A tyrosine sits on a helix of our target, offering a ring to pack against and a hydroxyl for hydrogen bonds. The target is a DNA-binding protein from Desulfovibrionaceae, possibly just one domain of it, and the binder is a 73-residue minibinder.

Target: MDIRGPFHNQKNAAKYCGYSPSTFCKKLKGYKLPMAGPDLKRYPQSVLDAWMENPEAFRPQKRRARHKPVQVKV

Starting binder: SEEEDDDIADDNSIEALQQRYNHLQSILNQLEAQLAQGAGQMPEEEIRDLRRAIRIKRRILRKIRRKIRRLQS

This is the structural model for those sequences.
């Protein structure tokens, strides 16, 4: 995945996705987005777009990795 | 838990959905203007990012509009 700017703070990231900051925080619960910046507090625009397109790609793999040891046959 | 309706929307308030629609429409207009005016002067990767962002915004705007109409009916 190409991580490209602009790099948004939380307030601007929320606006970019069309949410208030509080709603954005709620929506982000349960997802793990690749962050940028020295404190990992910046949201790359490409990541925000990918998240909005397919949120499931950013869920932590709690269920698929640990549900059962099923071998992928191919 | 997973949402049942929208990919990342949990608000059933028409007011909040309309506000989100207006914000995203404004961002879409800016992205389209950037692409139209700067395509020959940008790195290829920025152009691809802009095109992807535009497509995603249009898709989300359609979903929001559909949900607003469902809540109004």
């Amino acid at each position: 995945m190409d991580i490209r700017g602009p790099f948004h703070n939380q307030k601007n990231a929320a606006k970019y996705c069309g949410y208030s900051p509080s709603t954005f925080c709620k929506k982000l619960k349960g997802y793990k987005l690749p962050m940028a910046g020295p404190d990992l507090k910046r949201y790359p625009q490409s990541v925000l777009d990918a998240w909005m397109e397919n949120p499931e790609a950013f869920r932590p793999q709690k269920r698929r990795a640990r549900h059962k040891p099923v071998q992928v046959k191919v | 838990s997973e949402e049942e309706d929208d990919d990342i929307a949990d608000d059933n308030s028409i007011e909040a959905l309309q506000q989100r629609y207006n914000h995203l429409q404004s961002i879409l207009n800016q992205l389209e203007a950037q692409l139209a005016q700067g395509a020959g002067q940008m790195p290829e990767e920025e152009i691809r990012d802009l095109r992807r962002a535009i497509r995603i915004k249009r898709r989300i705007l359609r979903k929001i509009r559909r949900k607003i109409r469902r809540l109004q009916s």

Every complex here is modeled, and every binding outcome is predicted rather than measured. Each variant makes its swaps on the running best, initially the starting binder, and is compared with it.

## Variant 1: loop and helix 2

What happens with Glu3 to Asp and Ile8 to Ala in the binder's opening loop, plus Leu50 to Ile in helix 2? The starting binder has no reliable placement on the target, so these residues have no known partners.

Prediction: the variant is disfavored by the calculation. It also lacks a placement, so contacts cannot explain why.

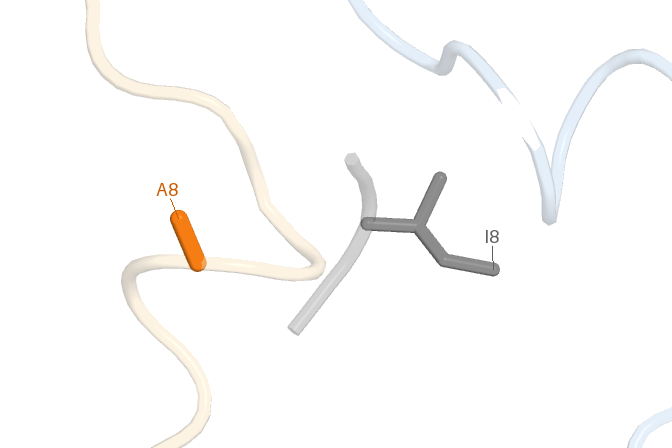
Ile8 to Ala, with no target residue near enough to draw; close-ups show old side chains in gray, new ones in orange and target residues in blue. Only one of the repeated predictions is pictured each time, with dashes for its possible hydrogen bonds; some don't hold up in repeat predictions, and the text doesn't count them.

## Variant 2: shifting charge

How about Glu4 to Asp in the loop, with Asp49 to His and Ala53 to Arg in helix 2?

Prediction: the calculation disfavors it. The binder becomes more positive but finds no convincing fit.

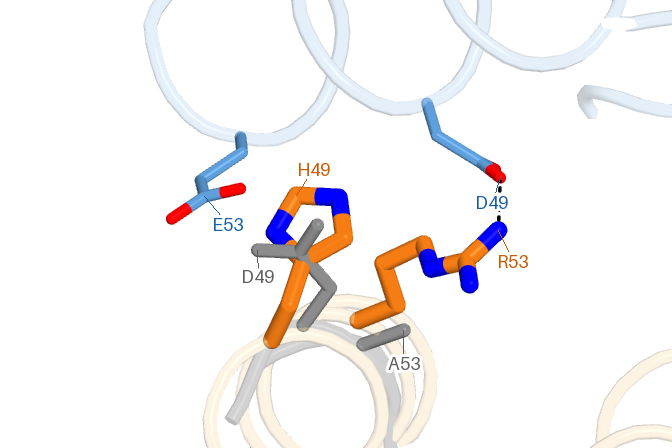
Ala53 to Arg and Asp49 to His, with target Asp49 and Glu53.

## Variant 3: two hydrophobic residues

What if loop residue Ile8 goes to Val, and Leu24 to Arg puts a charge on helix 1?

Prediction: this pair is disfavored, and the binder's position stays uncertain.

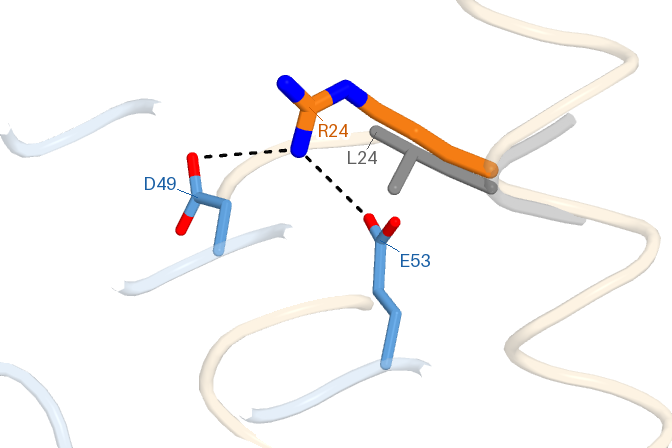
Leu24 to Arg, with target Asp49 and Glu53.

## Variant 4: two basic residues

What comes of Arg20 to Ala in helix 1 and Lys57 to Arg in helix 2?

Prediction: trimming one positive side chain and enlarging another is disfavored, with no dependable interface to inspect.

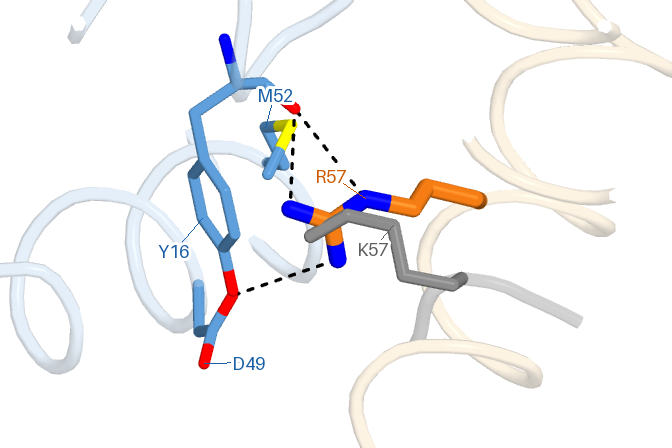
Lys57 to Arg, with target Tyr16, Asp49 and Met52.

## Variant 5: new nonpolar shapes

How do Leu24 to Phe in helix 1 and Ile60 to Met in helix 2 fare?

Prediction: the calculation disfavors them. Both positions stay hydrophobic, and the docking stays unresolved.

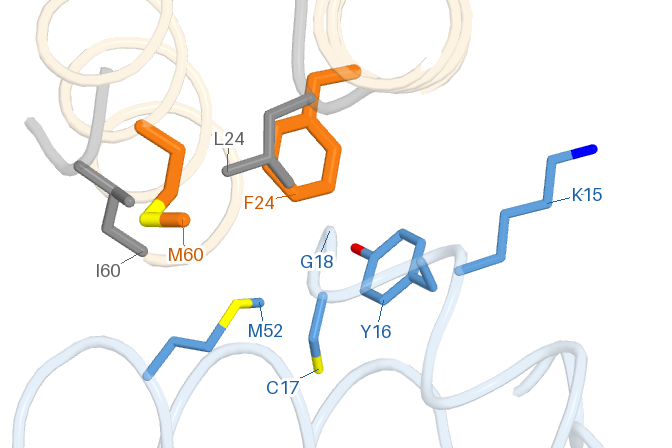
Leu24 to Phe and Ile60 to Met, with target Lys15 through Gly18 and Met52.

## Variant 6: both helices

What about Ile27 to Arg in helix 1, with Glu45 to Phe and Glu46 to Asp in helix 2?

Prediction: the trio is disfavored, again without trustworthy contacts to explain it.

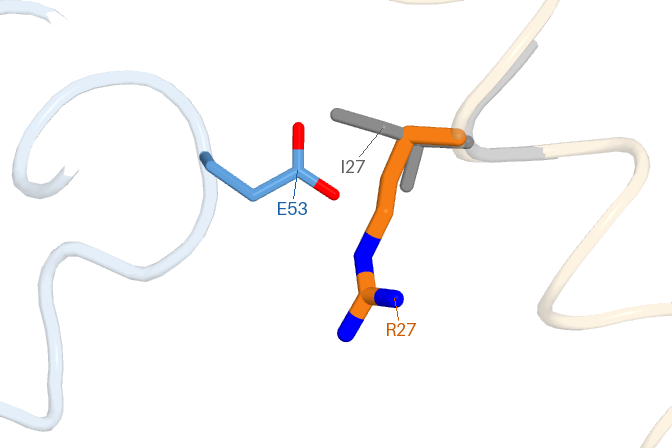
Ile27 to Arg, with target Glu53.

## Variant 7: two aspartates and a leucine

What follows from Asp10 to Trp in the loop, Leu24 to Ile in helix 1 and Asp49 to Met in helix 2?

Prediction: disfavored by the calculation. The added nonpolar surface yields no clear binding mode.

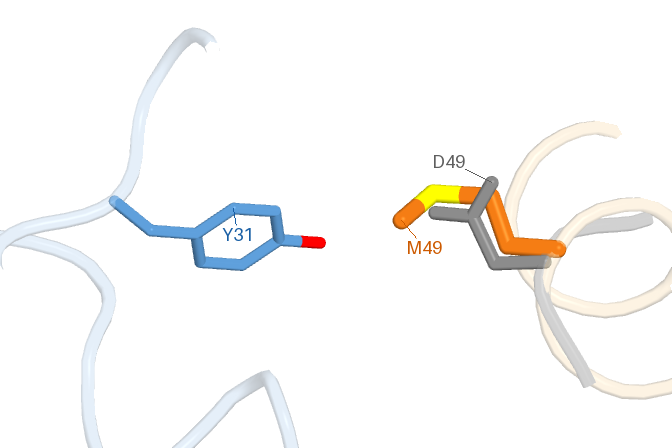
Asp49 to Met, with target Tyr31.

## Variant 8: along helix 2

What do Asp49 to Asn, Ala53 to Ser and Lys63 to Arg do to helix 2?

Prediction: the calculation strongly favors this variant, which docks confidently and becomes the running best. Asn49 rests against target Arg4, Ser53 hydrogen-bonds to target Asp49, and Arg63 bonds to the backbone of target Glu53. Shedding a negative charge and adding hydrogen-bond donors plausibly suits this acidic stretch, though no swap can be credited alone.

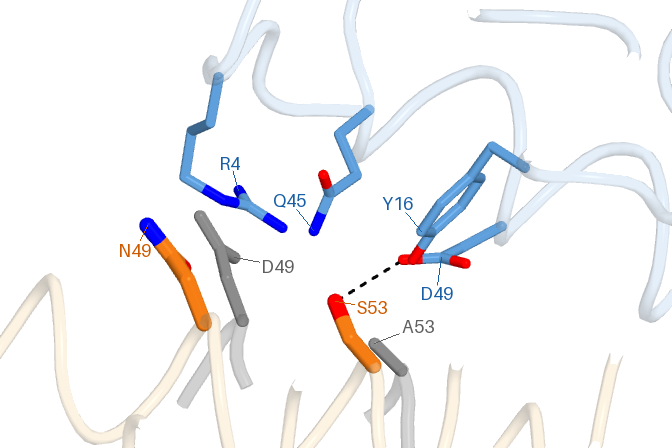
Asp49 to Asn and Ala53 to Ser, with target Arg4, Tyr16, Gln45 and Asp49.

## Variant 9: the loop and position 56

What about Ala9 to Gly, Asp11 to Ser and Ile56 to Glu? In the loop, Ala9 grazes target Tyr19 and Asp11 forms a salt bridge with target Lys27. On helix 2, Ile56 lies against target Asp49 and Glu53.

Prediction: strongly disfavored, and the docking becomes unreliable. Glu56 would put a negative charge beside two others, and Ser11 cannot make the salt bridge. Either could contribute.

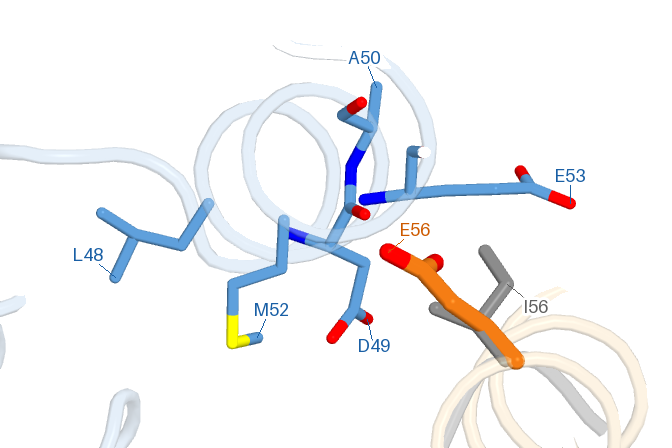
Ile56 to Glu, with target Leu48, Asp49, Ala50, Met52 and Glu53.

## Variant 10: charges on helix 2

How do Glu45 to His, Arg59 to Leu and Arg63 to Ser fare? Glu45 sits near the like-charged target Asp2, Arg59 brushes target Glu53, and Arg63 bonds to that glutamate's backbone.

Prediction: the calculation disfavors the set. His45 packs and hydrogen-bonds with target Arg4, but Leu59 and Ser63 make no lasting contact. Losing both arginines near target Glu53 probably outweighs the gain.

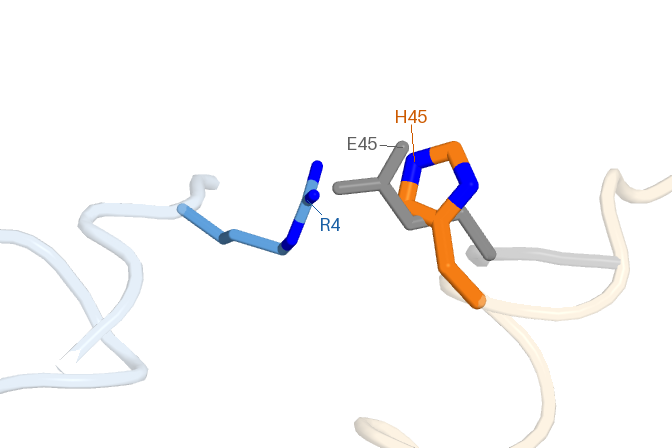
Glu45 to His, with target Arg4.

## Variant 11: smaller on helix 1

What happens with His23 to Asn and Ile27 to Val? His23 only skims target Gly18, while Ile27 packs against target Tyr16.

Prediction: the pair is favored and becomes the running best. Asn23 nestles against target Gly18 and hydrogen-bonds to its backbone, which is accessible because glycine has no side chain. Val27 still meets the tyrosine. Elsewhere, Ile8 leaves target Tyr19, and Glu45 no longer crowds target Asp2. The new bond may help, but the swaps are not tested separately.

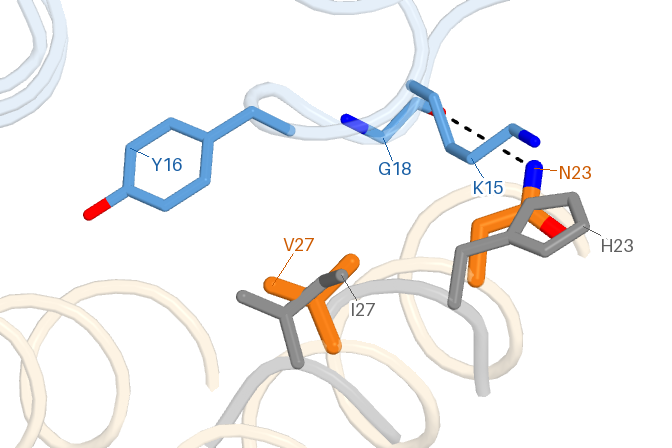
Ile27 to Val and His23 to Asn, with target Lys15, Tyr16 and Gly18.

## Variant 12: two leucines

What if helix 1 takes Leu24 to Ala and Leu31 to Ile? Leu24 covers target Cys17 and Gly18, and Leu31 leans on target Tyr16.

Prediction: the calculation strongly disfavors this, and no secure placement remains. Alanine may leave a gap, while isoleucine, branched nearer the backbone, may fit the ring less well.

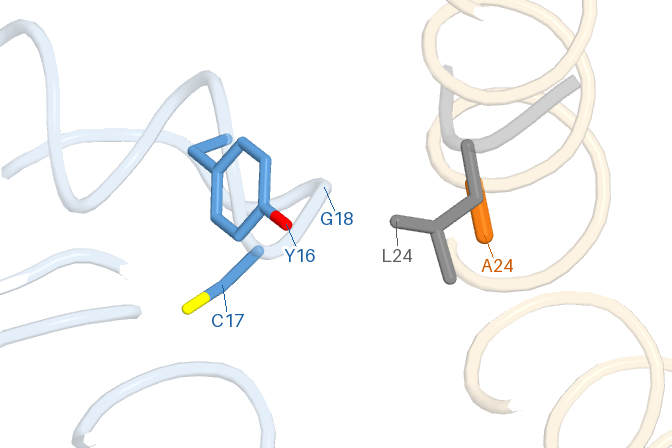
Leu24 to Ala, with target Tyr16, Cys17 and Gly18.

## Variant 13: rings on helix 1

How about Arg20 to Trp and Leu31 to Phe? Arg20 lies across target Gly18 and Tyr19, hydrogen-bonding to Tyr19 and the target's Cys17 backbone. Leu31 touches target Tyr16.

Prediction: disfavored. Trp20 keeps the packing and backbone bond but loses the bond to target Tyr19. Phe31 still reaches target Tyr16, yet Val27's packing and Lys57's hydrogen bond there are lost, as is Asp10's salt bridge to target Lys27. The bulkier rings may nudge their neighbors out of place.

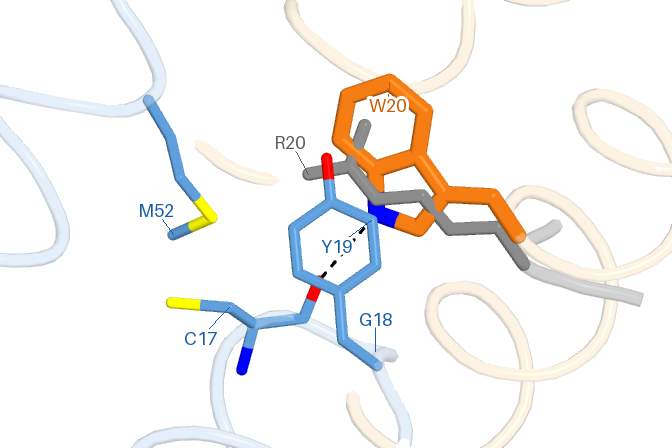
Arg20 to Trp, with target Cys17, Gly18, Tyr19 and Met52.

## Variant 14: three polar positions

What comes of Arg20 to Tyr, Asn49 to Tyr and Ser53 to Leu? Arg20 spans target Cys17 to Tyr19, Asn49 meets target Arg4, and Ser53 bonds to target Gln45 and Asp49.

Prediction: the variant is strongly disfavored and no longer docks convincingly. Leucine cannot replace serine's hydrogen bonds, and either tyrosine may fit poorly.

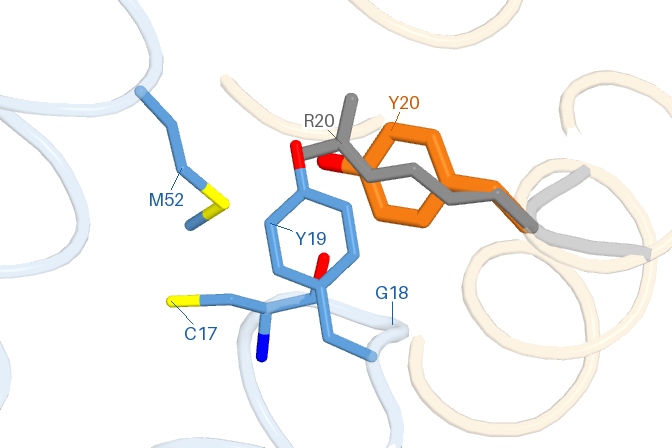
Arg20 to Tyr, with target Cys17, Gly18, Tyr19 and Met52.

## Variant 15: two salt bridges

What about Glu45 to Lys and Lys57 to Ile on helix 2? Glu45 now pairs with target Arg4. Lys57 pairs with target Asp49, packs against target Tyr16, and hydrogen-bonds to that tyrosine's side chain and backbone.

Prediction: the calculation favors this variant, making it the running best. Lys45 hardly reaches target Arg4, while Ile57 packs against target Tyr16 and Met52. Both salt bridges go, along with Asp10's link to target Lys27. Burying a charge is costly, so isoleucine may suit the space between ring and methionine better, although Lys45 could also contribute.

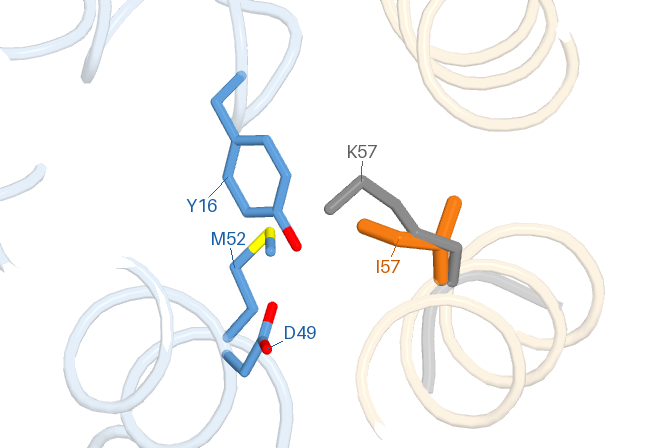
Lys57 to Ile, with target Tyr16, Asp49 and Met52.

## Variant 16: two arginines

What do Arg20 to Pro and Arg59 to Tyr do? Arg20 holds target Cys17 to Tyr19, and Arg59 now packs and forms a salt bridge with target Glu53.

Prediction: strongly disfavored, with no credible complex. Proline cannot donate arginine's hydrogen bonds and may distort helix 1, while tyrosine gives up the charge pairing.

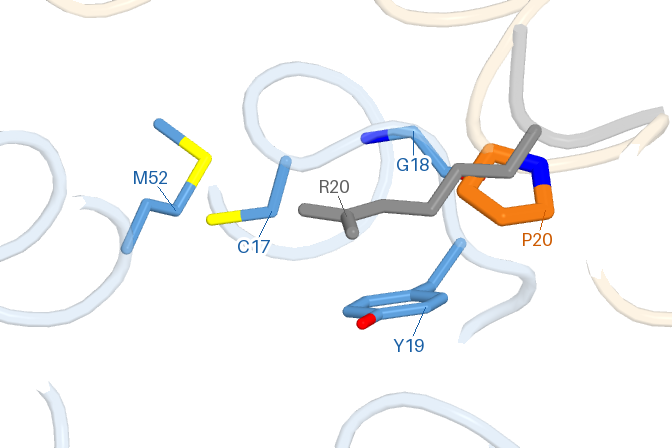
Arg20 to Pro, with target Cys17, Gly18, Tyr19 and Met52.

## Variant 17: moving arginines

How do Ala9 to Arg, Arg20 to Trp and Arg63 to Lys fare? Ala9 has no regular partner, Arg20 still spans target Cys17 to Tyr19, and Arg63 packs on target Glu53 and bonds to its backbone.

Prediction: the calculation strongly disfavors them, and the placement turns uncertain. Trp20 stayed docked in variant 13, so it may not be solely responsible. Lysine may also be a poor substitute for arginine's broad hydrogen-bonding tip.

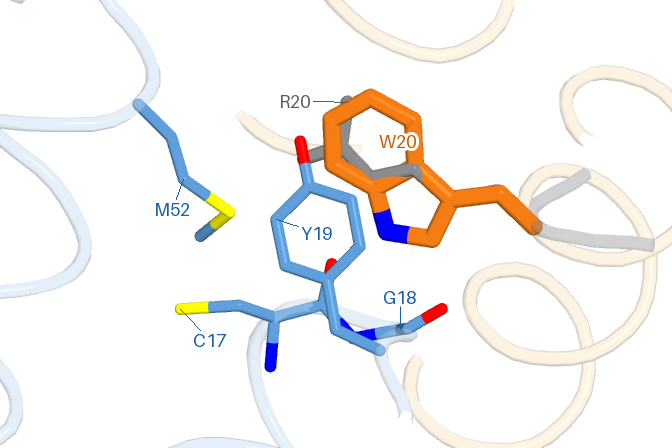
Arg20 to Trp, with target Cys17, Gly18, Tyr19 and Met52.

## Variant 18: polar rings

What happens with Leu24 to His and Ile60 to Tyr? Leu24 sits on target Cys17 and Gly18, and Ile60 on target Met52.

Prediction: this pair is strongly disfavored and loses its defined position. Rigid, partly polar rings probably fit these nonpolar contacts poorly.

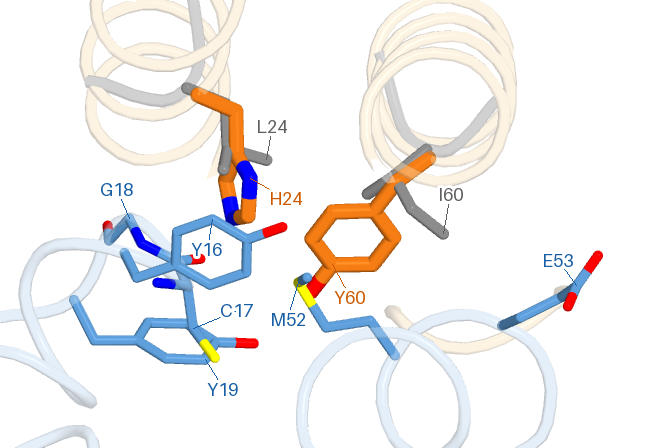
Leu24 to His and Ile60 to Tyr, with target Tyr16 through Tyr19, Met52 and Glu53.

## What this target wants

The overall best is variant 15, which also carries the swaps from variants 8 and 11. The calculation strongly favors it over the start and models its interface confidently.

Final binder: SEEEDDDIADDNSIEALQQRYNNLQSVLNQLEAQLAQGAGQMPEKEIRNLRRSIRIIRRILRRIRRKIRRLQS

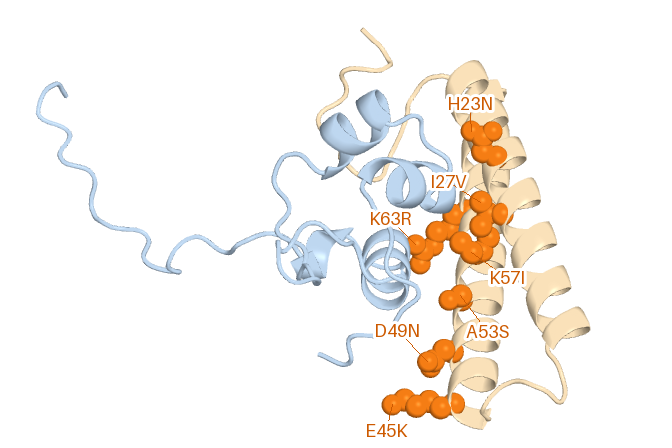
The final complex, with the target in pale blue, the binder in pale orange and side chains that differ from the start as orange spheres.

The predictions favor an aliphatic center: binder Val27, Leu31 and Ile57 around target Tyr16, Ile57 and Ile60 on target Met52, and Leu24 over target Cys17 and Gly18.

Around it, they favor well-matched polar partners. Binder Arg20 and Asn23 donate hydrogen bonds to the target's backbone at Cys17 and Gly18. Compact Ser53 bonds to target Gln45 and Asp49, Asn49 bonds to target Arg4, and Arg59 and Arg63 engage target Glu53. Ile56 lies against the target's Asp49 and Glu53, while loop residues Ile8 and Asp11 meet target Lys27.

Since swaps always come in groups, the warnings are inferences. The predictions argue against replacing binder Arg20 or Leu24, putting rings at binder positions 31 or 60, enlarging Ser53, placing an acid at 56, or removing the arginines that face target Glu53.